# Fitting a nanobody to a CENP-V/GFA domain

How can a binder cover greasy side chains while also satisfying the charges and backbone groups around them? That is the problem posed by this site on a CENP-V/GFA domain-containing protein from Pleosporales. All structures and binding effects here come from computation, and none has been tested by experiment.

Target: MAEGRCNCGGIKVSIPALPEKTMICYCSNCRRAGSTIGSLIYLLDKSEVNIKDPNGNLKSYKDSDTKSGKPITRQFCGNCGCPIATLISDDSPIVVLKSGLFEHIPAPADKSFAEEEPSWIKILEPGEKRM

Starting nanobody: EVQLVESGGGLVQAGGSLRLSCAASGSTVDDYIVGWYRQAPGKQRVVVASIFFGDDIRYSNSVKGRFTISRDNAKNTVYLQMNSLKPEDTAVYYCWLFVTMTKKYWGQGTQVTVSS

Residues are numbered sequentially along each chain, not by an antibody scheme. Each round makes substitutions in the nanobody and is compared with the parent sequence, the best design so far.

## The three binding loops

Problem: What happens when Y32S in CDR1 and F53I in CDR2 remove aromatic rings?

Solution: Computed binding goes down. In the parent sequence, binder Tyr32 rests on target Pro93 and Ile94, and binder Phe53 on target Leu43 and Ile88. The variant has no reliable docked position. Lost hydrophobic coverage is a plausible cause, though neither substitution is isolated.

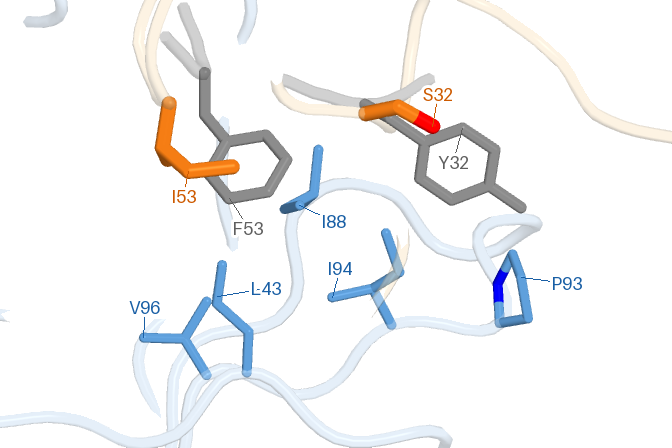
F53I and Y32S near target Leu43, Ile88, Pro93 and Ile94, with old side chains gray, new ones orange and target residues blue. Here and below, any dashes link polar atoms that lie close in one sampled model; the text follows the consensus of the predictions, so the two can differ.

Problem: How does V29I in CDR1 fare alongside M101Q in CDR3?

Solution: Predicted binding is about the same, so the parent sequence stays. Binder position 29 makes no lasting contact either way. Like Met101, Gln101 touches target Pro19 and Leu43 and pairs with the Leu43 backbone. It trades target Thr22 and Tyr42 for Leu44 and a hydrogen bond to the Lys21 backbone, while binder Thr100 loses target Leu43. Gains and losses may cancel.

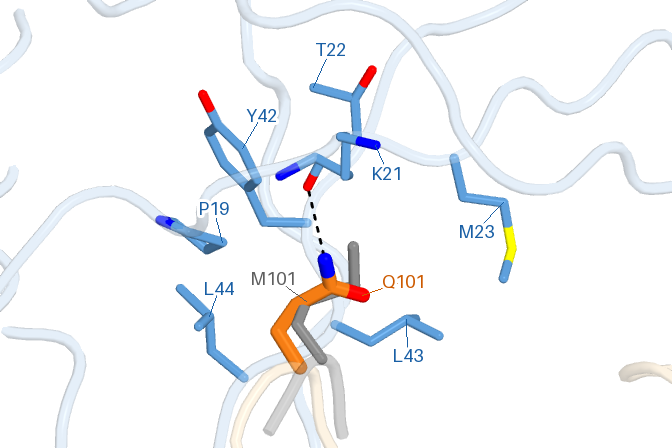
M101Q beside target Pro19, Lys21, Thr22, Tyr42 and Leu43.

Problem: Does removing a CDR2 charge with D55N matter?

Solution: Computed binding hardly moves, and the substitution is not kept. Binder Asp55 leans on target Ser68, whereas Asn55 has no steady partner, so that contact seems to contribute little.

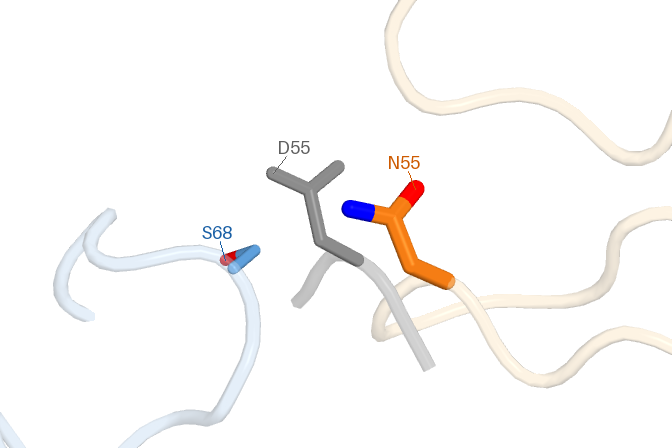
D55N near target Ser68.

## CDR2 and the neighbouring loops

Problem: What follows from G54N and the charge reversal R58E, both in CDR2?

Solution: The modelled interface improves, and both enter the parent sequence. Binder Arg58 hydrogen-bonds to the target Lys111 backbone; Glu58 instead bonds to the backbone of Phe113 and Ala114, where a carboxylate can accept hydrogen bonds at the start of a helix. Binder Phe52 gains target Phe113, and framework Asn61 bonds to target Glu115. Binder Asn54 gives up glycine's backbone bond to target Ser68 and only grazes that loop. The contacts point toward Glu58, but the pair shares the credit.

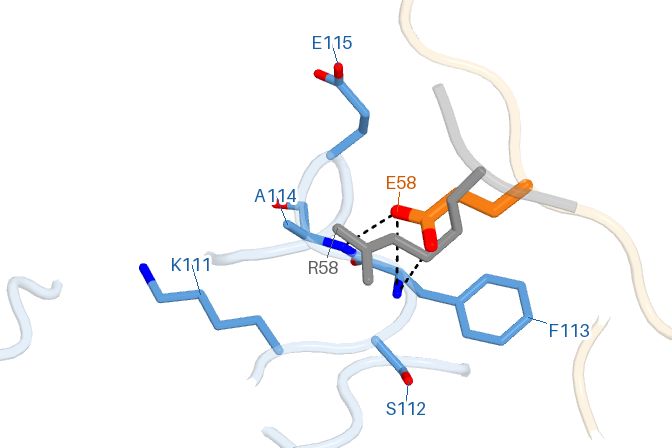
R58E beside target Lys111, Phe113, Ala114 and Glu115.

Problem: Take D31E and Y32W in CDR1, D55S in CDR2 and V99A in CDR3. Which way does the prediction move?

Solution: This variant is predicted to bind more weakly. Binder Trp32 leaves target Ile94 for a broad patch including Met23, Ile41, Leu43 and Val96, and binder Ser55 settles on target Lys67 and Ser68. Position 99 remains marginal. However, binder Glu31 lacks the salt bridge from Asp31 to target Lys70, and binder Glu58 and Asn61 lose their bonds to target Ala114 and Glu115. The extra packing apparently fails to repay those losses.

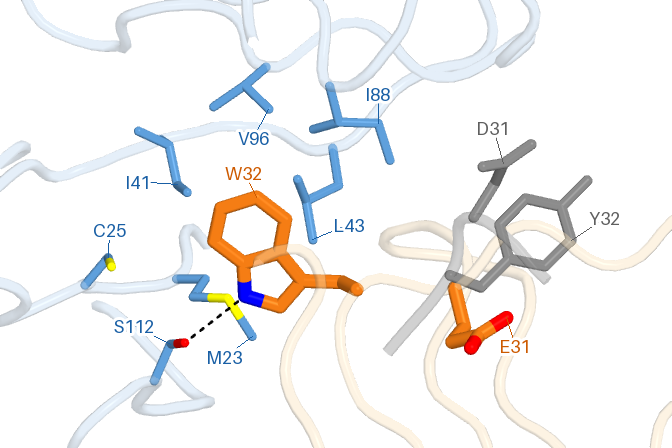
Y32W and D31E with target Met23, Ile41, Leu43, Ile88 and Val96.

Problem: What does T102N do in CDR3?

Solution: The modelled interface is essentially unchanged, and the parent sequence stands. Neither threonine nor asparagine holds a contact with the target.

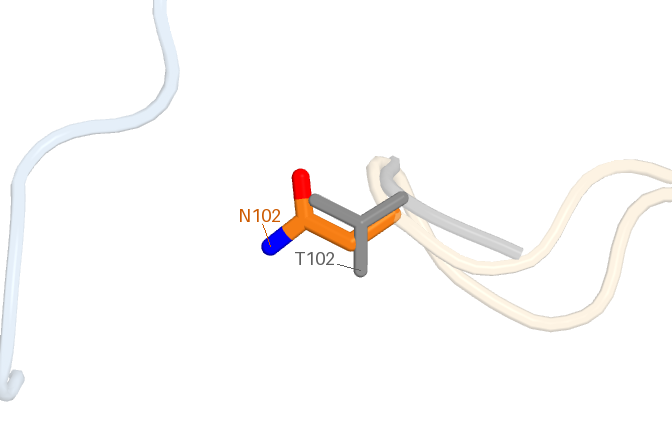
T102N, with no target residue close enough to draw.

Problem: What comes of D31N in CDR1 with F52M, F53L and Y59V in CDR2?

Solution: Computed binding goes up, and all four are carried forward. Binder Asn31 exchanges the salt bridge to target Lys70 and contact with Ser92 for packing on Pro93. Binder Met52 keeps target Phe113 but loses Ser112, and binder Leu53 keeps target Leu43 and Ile88 but loses Val96. Binder Val59 drops a faint contact with target Glu115, and binder Thr100 slips off target Leu43. Flexible aliphatic side chains may fit more comfortably than rings, but these mostly lost contacts do not explain the gain.

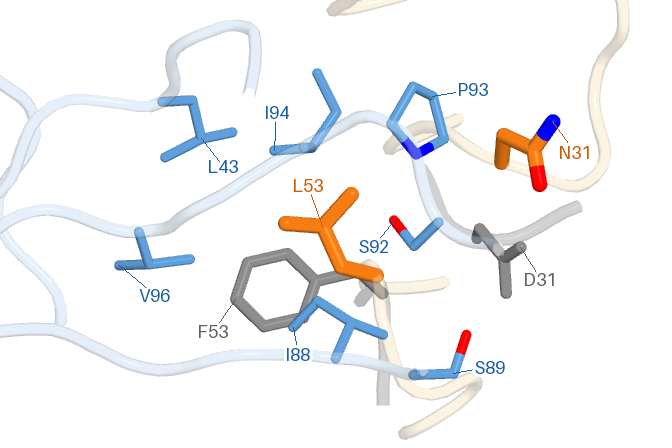
F53L and D31N near target Leu43, Ile88, Ser92, Pro93 and Val96.

Problem: Suppose N31D and L53F restore earlier residues, together with E58H and M101Q. What then?

Solution: The modelled interface deteriorates sharply. Binder Asp31 recovers target Lys70, and binder Phe53 adds target Met23 and Ile41. But binder His58 has none of glutamate's bonds to the target Phe113 and Ala114 backbone, and binder Asn54, which engages target Ser68 and Ile72 in the parent sequence, lets go. Binder Gln101 again reaches target Lys21 at the expense of packing. Losing the CDR2 hydrogen bonds is a likely cause, although no substitution is isolated.

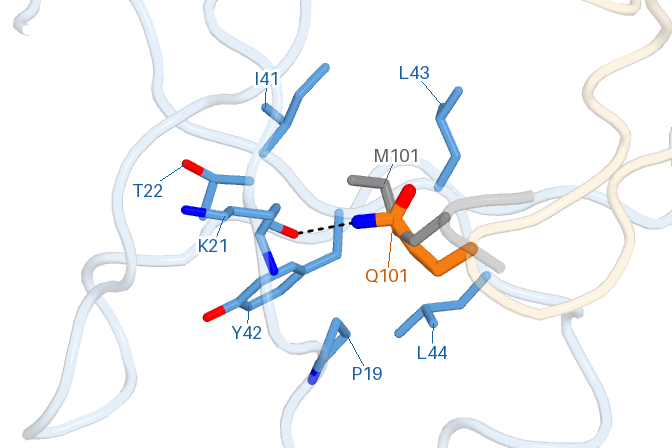
M101Q with target Pro19, Lys21, Thr22, Tyr42 and Leu43.

## CDR1, CDR2 and the tip of CDR3

Problem: What does an aromatic ring do in CDR1, through N31F?

Solution: It is predicted to boost binding and joins the parent sequence. Binder Asn31 touches only target Pro93, while Phe31 lies across Asp91, Ser92 and Pro93. This gain belongs to a single substitution, probably because the broad ring covers more of the loop, and proline is a good partner for an aromatic face.

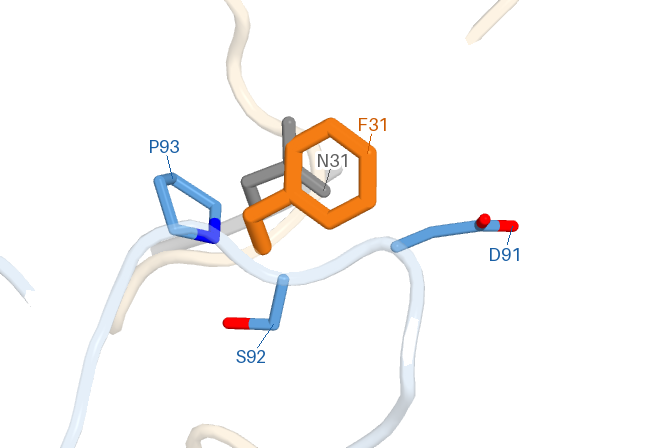
N31F against target Asp91, Ser92 and Pro93.

Problem: How do L53F and N54G in CDR2 combine with M101Q and T102S in CDR3?

Solution: Computed binding goes down steeply. Binder Leu53 spans target Leu43, Ile88 and Ile94, but Phe53 keeps only Ile88. Binder Gly54 loses the bond to target Ser68 and the packing on Ile72, while binder Asp55 and Asp56 lose target Lys70 and the Ser68 backbone, respectively. Binder Gln101 adds hydrogen bonds to the target backbone, and Ser102 has no steady partner. The loosened CDR2 seems the likelier cause.

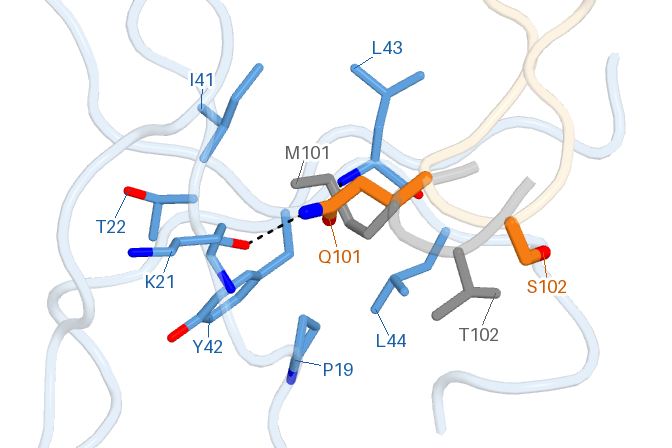
M101Q and T102S near target Pro19, Lys21, Tyr42 and Leu43.

Problem: What is the effect of M52Y alone in CDR2?

Solution: The variant is predicted to bind far more weakly. Binder Tyr52 keeps methionine's contacts with target Ser112 and Phe113 and even hydrogen-bonds to the Phe113 backbone. Yet CDR1 rearranges: binder Phe31 leaves the target loop entirely, binder Asp30 takes up target Pro93, and binder Tyr32 reaches target Met23 and Leu43. The bulkier side chain may shift the whole nanobody, so that a local gain costs contacts elsewhere.

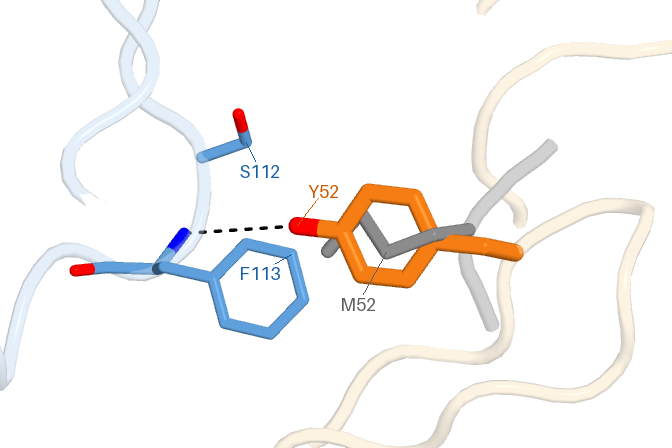
M52Y beside target Ser112 and Phe113.

## CDR3 and the hydrophobic centre

Problem: What about T102N with the conservative K103R in CDR3?

Solution: The pair is expected to hurt binding. Neither position has a stable target contact before or after, although binder Lys103 forms a salt bridge with target Asp45 in the starting design. T102N is neutral in an earlier parent sequence, which casts suspicion on the arginine, but the contacts offer no explanation.

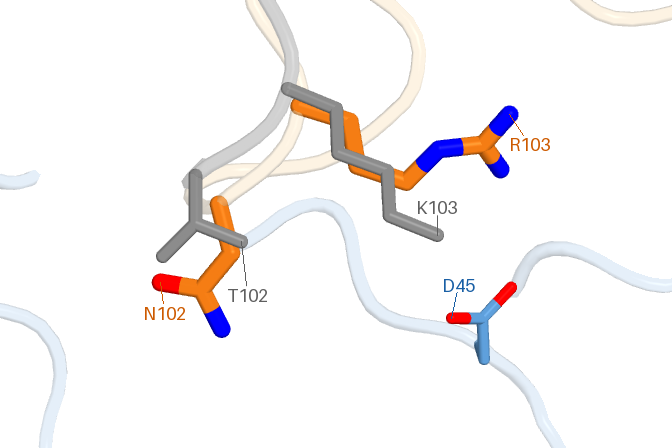
T102N and K103R near target Asp45.

Problem: How does T102N fare with L53P in CDR2?

Solution: The modelled interface deteriorates. Binder Pro53 keeps target Ile88 but loses Leu43 and Ile94. Binder Ile33 also loses target Met23, and binder Met52 loses target Ser112 and Phe113. New hydrogen bonds from binder Phe31 to target Ser92 and binder Asn54 to target Lys70 apparently cannot compensate. Binder Asn102 again has no steady partner.

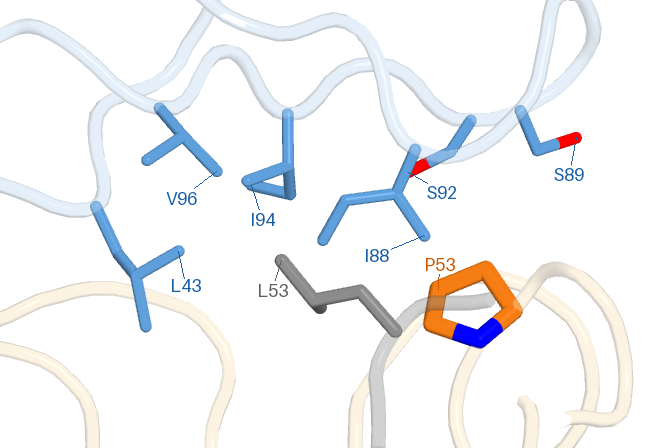
L53P near target Leu43, Ile88 and Ile94.

Problem: And L53P by itself?

Solution: It is predicted to diminish binding greatly. Binder Pro53 touches target Ile88 and Ser92, again abandoning Leu43 and Ile94, and binder Ile33 and Met52 suffer the same losses. Proline therefore suffices for the drop, probably because it is short and constrains the loop's backbone. The contacts leave unclear why the drop is milder with T102N.

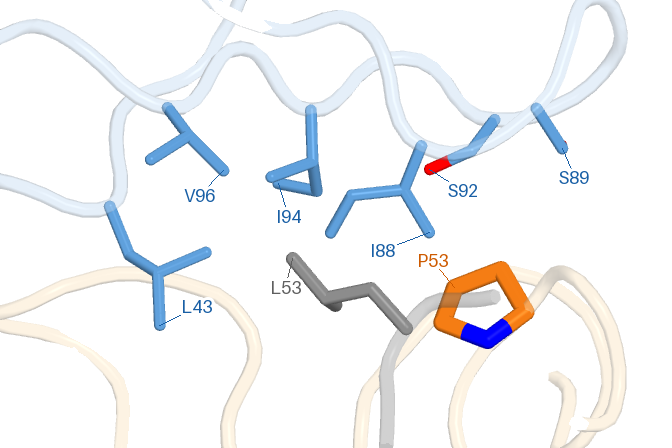
L53P with target Leu43, Ile88, Ser92 and Ile94.

Problem: What results from F31L and I33L in CDR1 with F98W and T100S in CDR3?

Solution: Computed binding goes down by a wide margin. Binder Leu31 retains only target Pro93, and binder Leu33 merely brushes target Met23 and Leu43, on which isoleucine packs. Binder Trp98 keeps target Met23 and Asp110 but loses Leu43, which binder Leu53 also loses. Binder Ser100 still meets target Leu44. Similar chemistry in different shapes seems to uncover Leu43, though the blame cannot be divided.

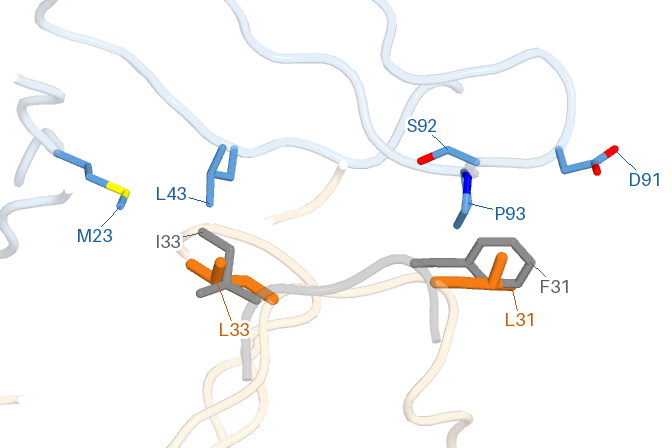
F31L and I33L near target Met23, Leu43, Asp91, Ser92 and Pro93.

## What this target wants

The best design comes from the N31F round and carries D31F, F52M, F53L, G54N, R58E and Y59V. It is predicted to bind far more tightly than the starting nanobody, with moderate confidence in the modelled interface.

Final nanobody: EVQLVESGGGLVQAGGSLRLSCAASGSTVDFYIVGWYRQAPGKQRVVVASIMLNDDIEVSNSVKGRFTISRDNAKNTVYLQMNSLKPEDTAVYYCWLFVTMTKKYWGQGTQVTVSS

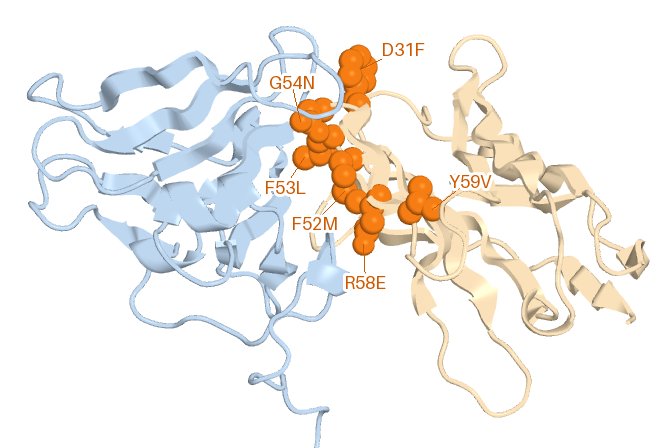
The final complex, with the target pale blue, the binder pale orange and side chains that differ from the start as orange spheres.

The predictions favor a close hydrophobic fit around target Leu43, supplied by binder Ile33, Leu53, Phe98 and Met101, whose backbone also pairs with that residue. They favor aromatic rings at binder positions 31 and 32 over the target loop around Pro93, and flexible Met52 against target Phe113.

At the rim, the preferred design uses polar groups. Binder Asn54, Asp55 and Asp56 engage the target loop from Lys67 to Lys70, binder Glu58 accepts backbone hydrogen bonds from target Phe113 and Ala114, and binder Ser60 and Asn61 meet target Glu115. Several of these preferences rest on grouped substitutions.

The models argue most directly against tyrosine at binder position 52 and proline at 53. More broadly, they disfavor combinations that uncover target Leu43 or break the rim's hydrogen bonds, even when new contacts appear elsewhere.